Scientist: The site on this target, an HTH araC/xylS-type domain-containing protein from Vibrionales, mixes greasy side chains with lysines and acidic residues. How does a binder cover the hydrophobic surface while accommodating the charges around it?

The target sequence is: MKIVTPLLSDKESDFNSVIINKISHYFSIANFKQDISIISNLDVRLVFFILNTPDKIQLLTMALSICENLNKRIVIICSDPLPNIVRNHKNIFFIIETNSNHLTSQFEELKAKTRHMFESHFDIDRDTNNNNQLPVKAFTSEVVNFVMDNINKEIRETEIAEKCHCSTTYFSKKFHLHFGVSFRDFVCDKRILLAKKLIEADTESKIAVIAYQCGYKDVSYFSRIFKKRTGVTPASYRRACTDNGKQRT

The starting minibinder, 69 residues long, is: SDKEVKILDKLFKRAAKEAEKSEELKKFFEEVIVKQYVKMKKAGPKSSKELMKKLLSLLLKFFIYASLQ

Backbone model:
Amino acid sequence: MKIVTPLLSDKESDFNSVIINKISHYFSIANFKQDISIISNLDVRLVFFILNTPDKIQLLTMALSICENLNKRIVIICSDPLPNIVRNHKNIFFIIETNSNHLTSQFEELKAKTRHMFESHFDIDRDTNNNNQLPVKAFTSEVVNFVMDNINKEIRETEIAEKCHCSTTYFSKKFHLHFGVSFRDFVCDKRILLAKKLIEADTESKIAVIAYQCGYKDVSYFSRIFKKRTGVTPASYRRACTDNGKQRT
Amino acid sequence: SDKEVKILDKLFKRAAKEAEKSEELKKFFEEVIVKQYVKMKKAGPKSSKELMKKLLSLLLKFFIYASLQ
């Protein structure tokens, strides 16, 4: 599991940005849009900030102030030169200039300079005498185990937050930072993953049985979500698996 | 039952293929999944439901962790 870095921007919506796709090639990121308060999270040491509009420096200035007060670093991504008032700020770790002929080499240099920051800074809770545990970070392992223990039941984010002795809002932000997706989307994605595996292995049980095994009470809802996430209905998915022949025991 | 064993056999084969993605997954598969699978097979065609449920739980957990690699 890689450490995920917050991505901030001066725009509210930037999901179709070519630059976001480029950053994702080199780094694991989670998009927090304009929410600069994520800088204050104790797990955050570095952030990316995309400056799309050179005359909208107010949000960047606020982010720099937070970074300075908390001794954290920021990577600025921009097409135009930064104003002199901020260009030499001590908390700017690196500047990526997207209009440069050297864009790829800038990202390669940044990757090399940040490699030590993405090494694990958390103790890995590994019990070498417990062969049921995977070697993952303690937070990640606790969340994954909770989800797996309850995958066939209703899973409420409030329940895992209570187990962690924190507010749901705090858990939601911490989860998004660590996993790169919302808790709800994570659970949905894993339920669909397991449904695909069960359909592949069990060609005879009703789809409703598989839906219940994956924590869905309504088979129609399950079918819609399955199709949305995989592109085909559960029944069509099963037919494709059966047509491709049988697996040996 | 025989149907449940056949489902577990198919999942086991899929897990073996997935384990090729990394040495960490391969080690977990060989040290955890294979051991539990052998326990189920040694119990024979009347394997207890507890052994089969344990194996299913481990296989499903393995697929989730493999998806995070």

Colleague: All structures and binding effects here are computed, and none is measured. The binder's first helix lies against the target around Lys197 to Ser205, and its third reaches across Val144, Met148, Lys190 and Leu194. Each variant is compared with the reference, the best design so far, which is initially the starting sequence.

Scientist: What happens with binder Phe63 to Val, in the third helix?

Colleague: The predicted effect is strongly negative. Phe63 rests against target Lys197, and with valine there is no reliable bound arrangement. A short, branched side chain probably cannot cover the lysine's hydrocarbon stem as the ring does.

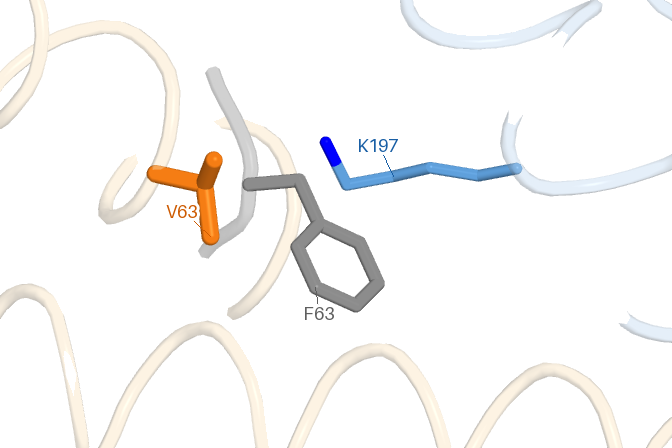
Binder Phe63 to Val beside target Lys197, with the old side chain in gray, the new one in orange and the target in blue. The close-ups each come from a single predicted structure, whose polar contacts are dashed; some don't hold up in repeat predictions, and the text doesn't count them.

Scientist: And Lys61 to His, on the same binder helix?

Colleague: This also has a large negative predicted effect. Lys61 lies against target Met148, while the histidine variant cannot be placed with confidence. Lysine's long, flexible chain may supply packing that a compact ring cannot.

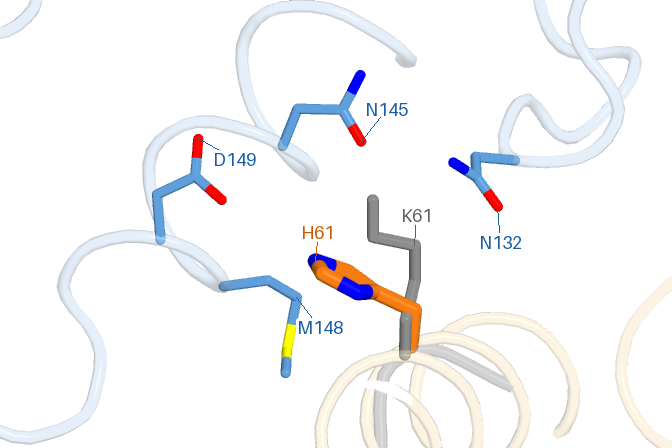
Binder Lys61 to His, overlaid on the reference pose near target Asn145, Met148 and Asp149.

Scientist: What about binder Leu11 to Ile together with Lys61 to Tyr?

Colleague: The pair is strongly negative in the prediction. In the reference, first-helix Leu11 meets target Lys197 and Ala201, and Lys61 meets Met148. The variant has no dependable pose, and either swap or both could be responsible.

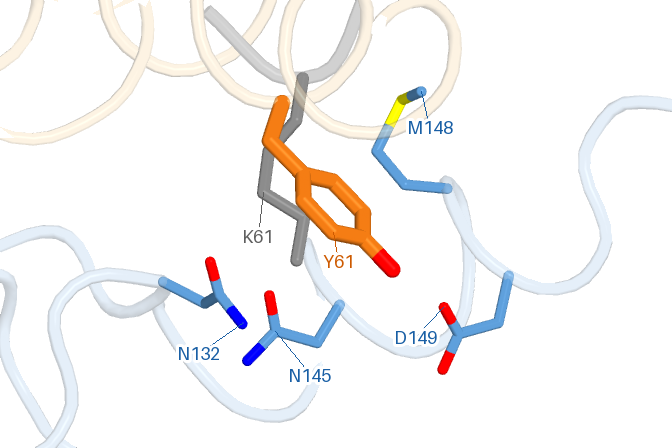
Binder Lys61 to Tyr, overlaid on the reference pose near target Asn145, Met148 and Asp149.

Scientist: How does Ile64 to Asn fare, in the binder's third helix?

Colleague: Its predicted effect is negative by a wide margin. Ile64 nestles among target Met148, Lys190 and Leu194, and no convincing complex emerges with asparagine. Burying an amide among these largely hydrocarbon side chains would likely cost it hydrogen bonds to water with little in return.

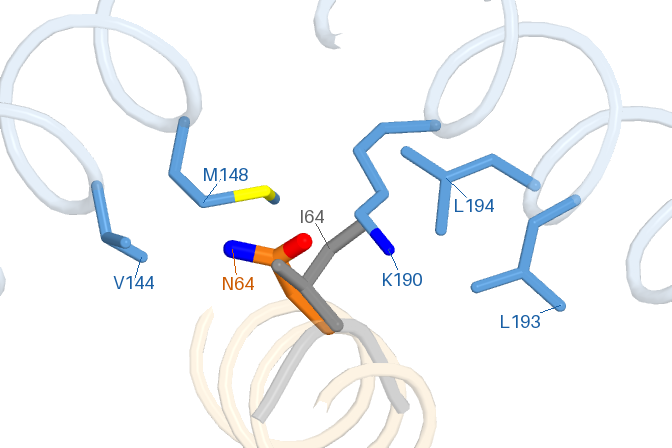
Binder Ile64 to Asn, superimposed on the reference pose among target Met148, Lys190 and Leu194.

Scientist: In the binder's first helix, what does Ile7 to Tyr do?

Colleague: It has a strongly negative predicted effect. Ile7 sits against target Ala201 and Asp202, where a helix gives way to a loop. The variant's placement is uncertain, perhaps because the ring is too bulky for that corner.

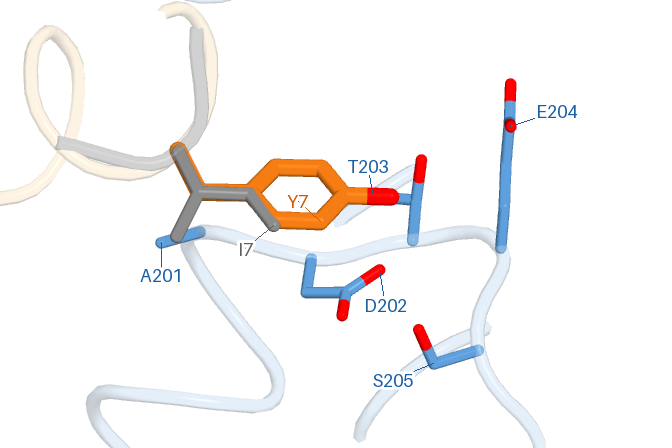
Binder Ile7 to Tyr, superimposed on the reference pose near target Ala201, Asp202 and Ser205.

Scientist: And Tyr65 to Leu, in the binder's third helix?

Colleague: The prediction is sharply negative. Tyr65 touches target Val144 and hydrogen-bonds to Asn145, whereas the leucine variant has no well-defined pose. Leucine is hydrophobic but lacks the ring and hydroxyl, and either loss might matter.

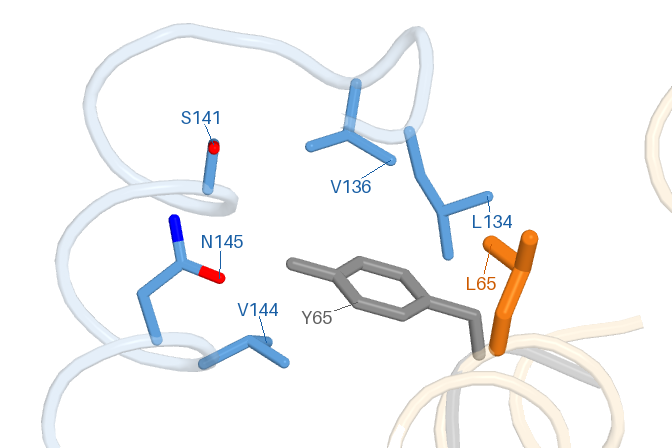
Binder Tyr65 to Leu, overlaid on the reference pose near target Ser141, Val144 and Asn145.

Scientist: What comes of Phe28 to Ile, in the binder's second helix?

Colleague: The predicted effect is about neutral, so the reference stays. Neither side chain keeps a steady hold on the target. Elsewhere, binder Leu60, Lys61 and Ile64 gain packing against target Met148, Asn145 and Val144 respectively, while binder Tyr65 loses its hydrogen bond to Asn145. These changes may offset each other.

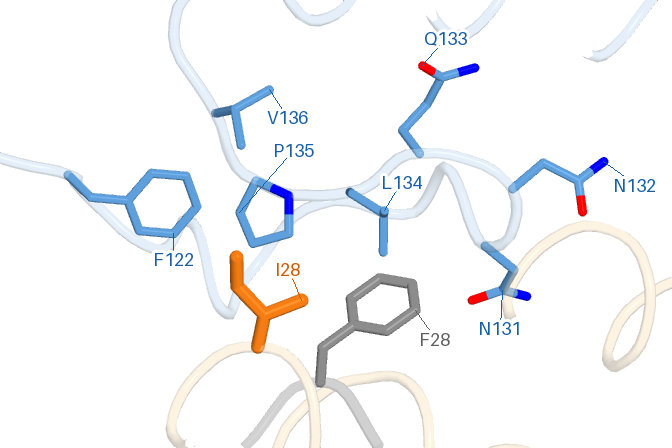
Binder Phe28 to Ile, shown with target Phe122, Leu134 and Pro135.

Scientist: How about Leu68 to Trp, near the end of the binder's third helix?

Colleague: A large negative effect is predicted. Leu68 only grazes target Val144, Phe186 and Lys190, and tryptophan leaves the binder without a trustworthy pose. Light contact apparently need not mean there is room for a big ring.

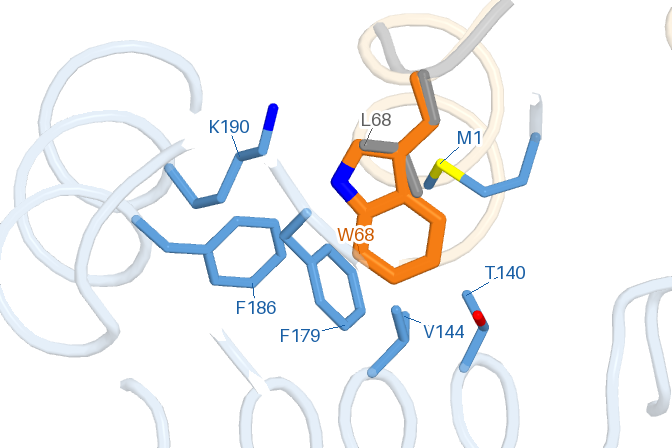
Binder Leu68 to Trp, laid over the reference pose near target Val144, Phe186 and Lys190.

Scientist: What about Lys10 to Met, in the binder's first helix?

Colleague: The predicted effect is negative. Lys10 leans on target Ala201, and the methionine variant is not reliably positioned. Methionine could offer similar packing, so that contact alone does not explain the result.

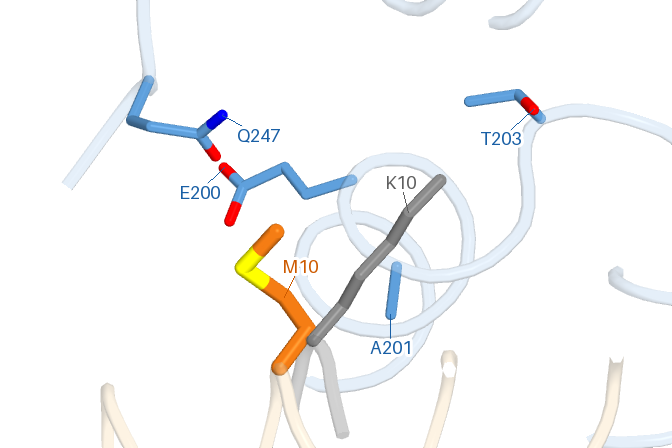
Binder Lys10 to Met near target Glu200, Ala201 and Thr203.

Scientist: One turn along that helix, what does Arg14 to Gln do?

Colleague: The predicted effect is strongly positive, and this variant becomes the reference. Binder Arg14 forms a salt bridge with target Glu200, while glutamine merely brushes Lys197, Glu200 and Ala201. The contacts do not account for the gain. Possibly arginine's charge is unwelcome near target Lys197, and an exposed salt bridge, competing with water, gives too little back.

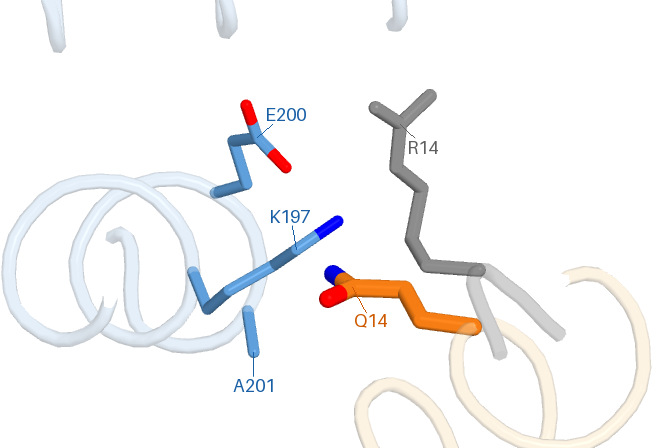
Binder Arg14 to Gln beside target Lys197, Glu200 and Ala201.

Scientist: With Gln14 carried forward, what about binder Ile7 to Lys plus Ile64 to Leu?

Colleague: Together they have a negative predicted effect. Lys7 keeps contact with target Asp202 but loses Ala201, while Leu64 meets target Met148, Lys190 and Leu194 just as isoleucine does. The cost could come from the lysine or from leucine's different shape, and the pair cannot separate them.

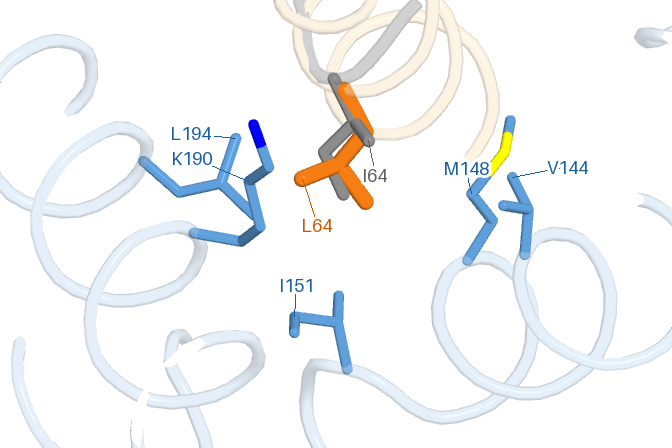
Binder Ile64 to Leu among target Met148, Lys190 and Leu194.

Scientist: And Val32 to Asp in the binder's second helix, with Ser57 to Lys in its third?

Colleague: This combination is positive in the prediction, and both swaps enter the reference. Neither old residue has a steady target contact. Now Asp32 lies against target Arg126, and Lys57 forms a salt bridge with target Asp149. The binder also shifts, bringing its Leu60 onto target Met148 and its Lys61 and Ile64 onto Val144. Complementary charge and fuller packing plausibly both help, but neither swap can be credited alone.

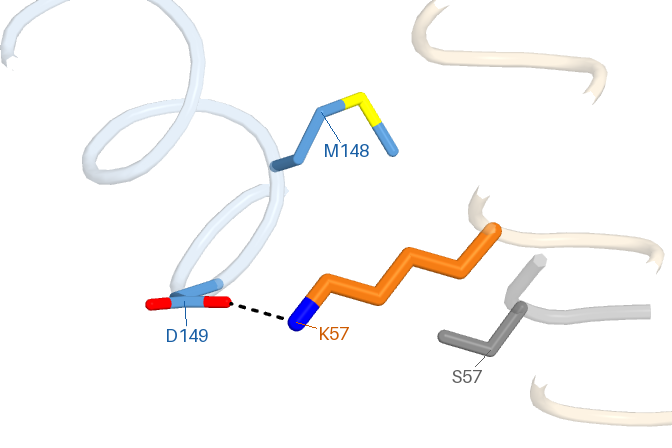
Binder Ser57 to Lys beside target Met148 and Asp149.

Scientist: What does binder Gln14 to Met do in that setting?

Colleague: Its predicted effect is positive, making it the new reference. In the shifted pose, Gln14 hydrogen-bonds to target Glu200, whereas methionine lies along both Lys197 and Glu200. Charged residues have hydrocarbon stems, and covering them with an uncharged side chain seems to suit this spot better than pairing with the acidic tip. That would also fit glutamine's advantage over arginine.

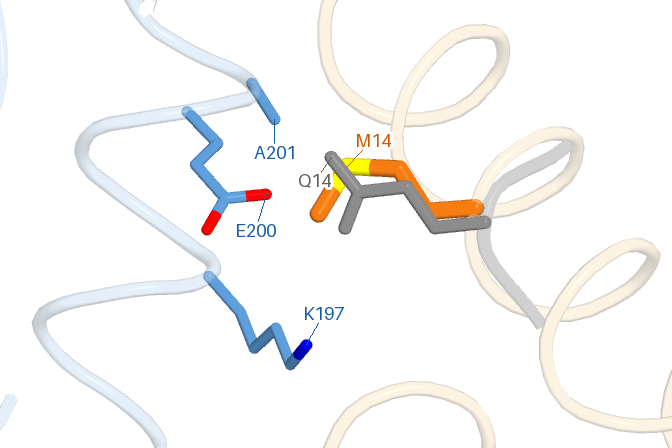
Binder Gln14 to Met beside target Lys197, Glu200 and Ala201.

Scientist: How do binder Ile7 to Met and Lys61 to Asp fare together?

Colleague: Their predicted effect is strongly negative. Lys61 here touches target Val144 and Met148 and hydrogen-bonds to Asn145, but aspartate retains only Met148. Met7 reaches target Ala201 as well as Asp202, which is Ile7's only partner in this reference.

The pose moves too. Binder Leu60 leaves target Met148, and binder Ile64 and Tyr65 leave Val144, although binder Lys3 gains target Glu204 and binder Leu68 gains Val144 and Phe186. A short acid near target Asp149 may be unfavorable, but its effect is not isolated.

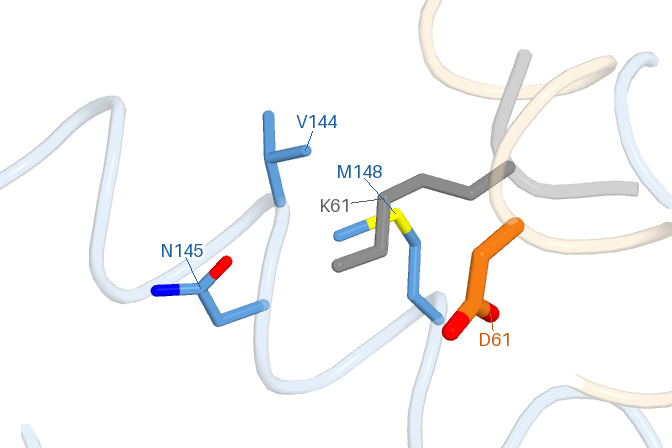
Binder Lys61 to Asp near target Val144, Asn145 and Met148.

Scientist: What about binder Leu68 to Phe?

Colleague: The swap is predicted to be heavily negative. Leucine skims target Thr140, Val144, Phe186 and Lys190. Phenylalanine presses against all of these and Phe179, while binder Tyr65 loses target Val144. As with tryptophan, a ring here may crowd the neighboring interface, so added contact need not mean a better fit.

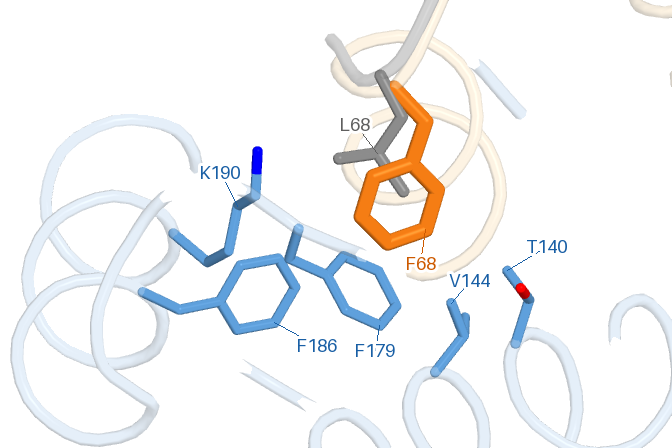
Binder Leu68 to Phe among target Thr140, Val144, Phe179, Phe186 and Lys190.

Scientist: And binder Ile7 to Val with Ile64 to Val?

Colleague: Predicted binding is essentially unchanged, and the reference keeps both isoleucines. Val7 holds target Asp202 and adds Ala201. Val64 preserves isoleucine's contacts with target Val144, Met148, Lys190 and Leu194, though binder Leu60 loses Met148. Slightly smaller side chains with the same branching appear tolerable, at least together.

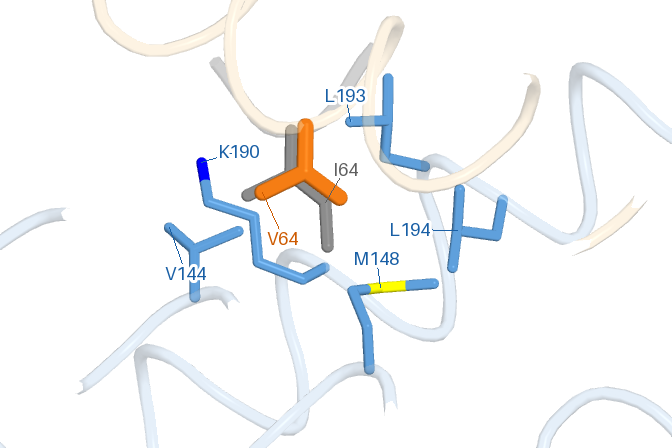
Binder Ile64 to Val among target Val144, Met148, Lys190 and Leu194.

Scientist: What follows from binder Leu11 to Tyr?

Colleague: The computed effect is large and negative. Leu11 fits against target Lys197 and Ala201, and tyrosine yields no credible bound pose. Alanine lets a helix approach closely, which probably leaves little space for a long aromatic side chain.

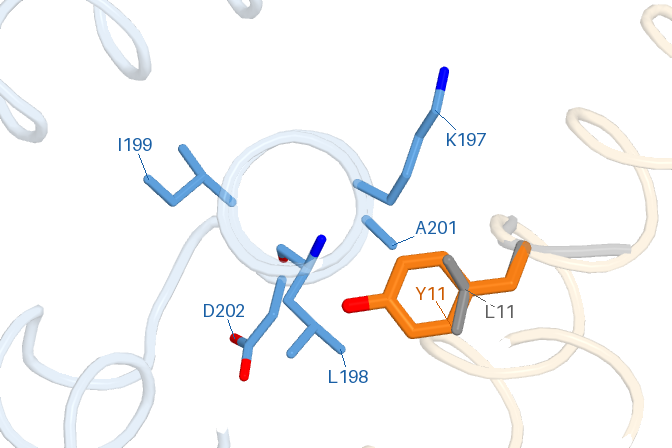
Binder Leu11 to Tyr, overlaid on the reference pose near target Lys197, Leu198 and Ala201.

Scientist: How about binder Lys10 to Ile with Leu68 to Asp?

Colleague: For this pair the prediction is strongly negative. Ile10 touches target Ala201 as lysine does, and Asp68 trades leucine's light contacts for a salt bridge with target Lys190. However, binder Lys61, Ile64 and Tyr65 all lose target Val144. That loss may outweigh the new charge pair, though neither swap can be blamed separately.

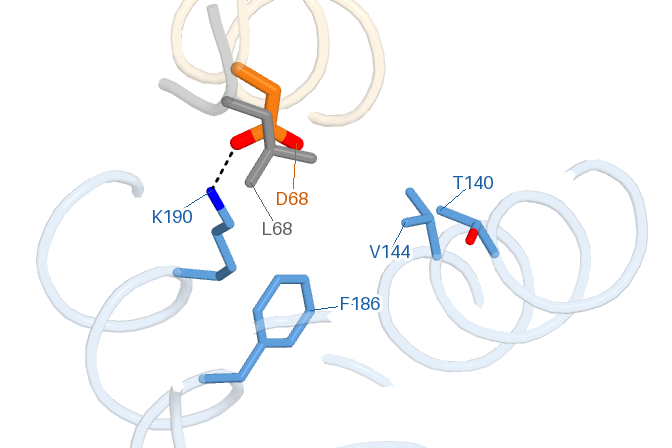
Binder Leu68 to Asp near target Thr140, Val144, Phe186 and Lys190.

Scientist: Which design comes out best overall?

Colleague: It is the one carrying Arg14 to Met, Val32 to Asp and Ser57 to Lys. Their combined predicted effect relative to the start is strongly positive, and the interface is modelled with confidence.

Its sequence is: SDKEVKILDKLFKMAAKEAEKSEELKKFFEEDIVKQYVKMKKAGPKSSKELMKKLLKLLLKFFIYASLQ

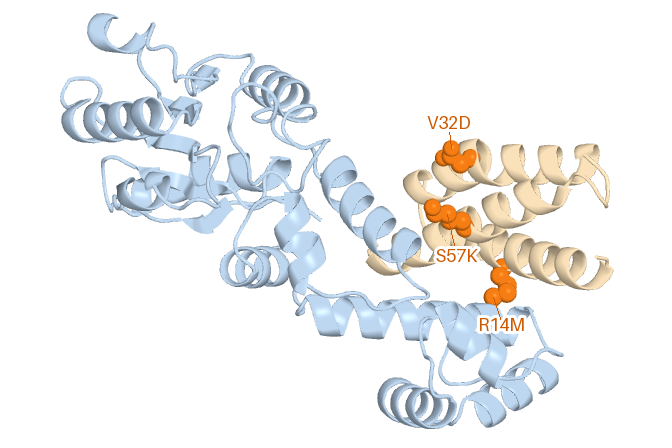
The whole final complex, with the target in pale blue, the binder in pale orange and its changed side chains, Met14, Asp32 and Lys57, as orange spheres.

Scientist: So what does this target want from a binder?

Colleague: The predictions favor a third helix that covers target Val144, Met148 and Leu194, using binder Leu60, the long chain of Lys61, a branched hydrophobic residue at 64 and the ring of Tyr65. Binder Phe63 and Leu11 lie against target Lys197, joined by an uncharged residue at 14, with methionine the best of those tried. Binder position 7 suits a compact hydrophobic side chain, and position 10 favors lysine over methionine.

Around that packing, binder Lys3, Lys61 and Ser67 hydrogen-bond to target Ser205, Asn145 and Lys190 respectively, though positions 3, 60 and 67 are never varied. Binder Lys57, facing target Asp149, is favored in combination with Asp32.

In the binder, the predictions argue against aromatic rings at 7, 11 and 68, a polar amide at 64, smaller aliphatic replacements for the rings at 63 and 65, and giving up Lys61. They favor a new salt bridge when the packing over target Val144 is preserved along with it.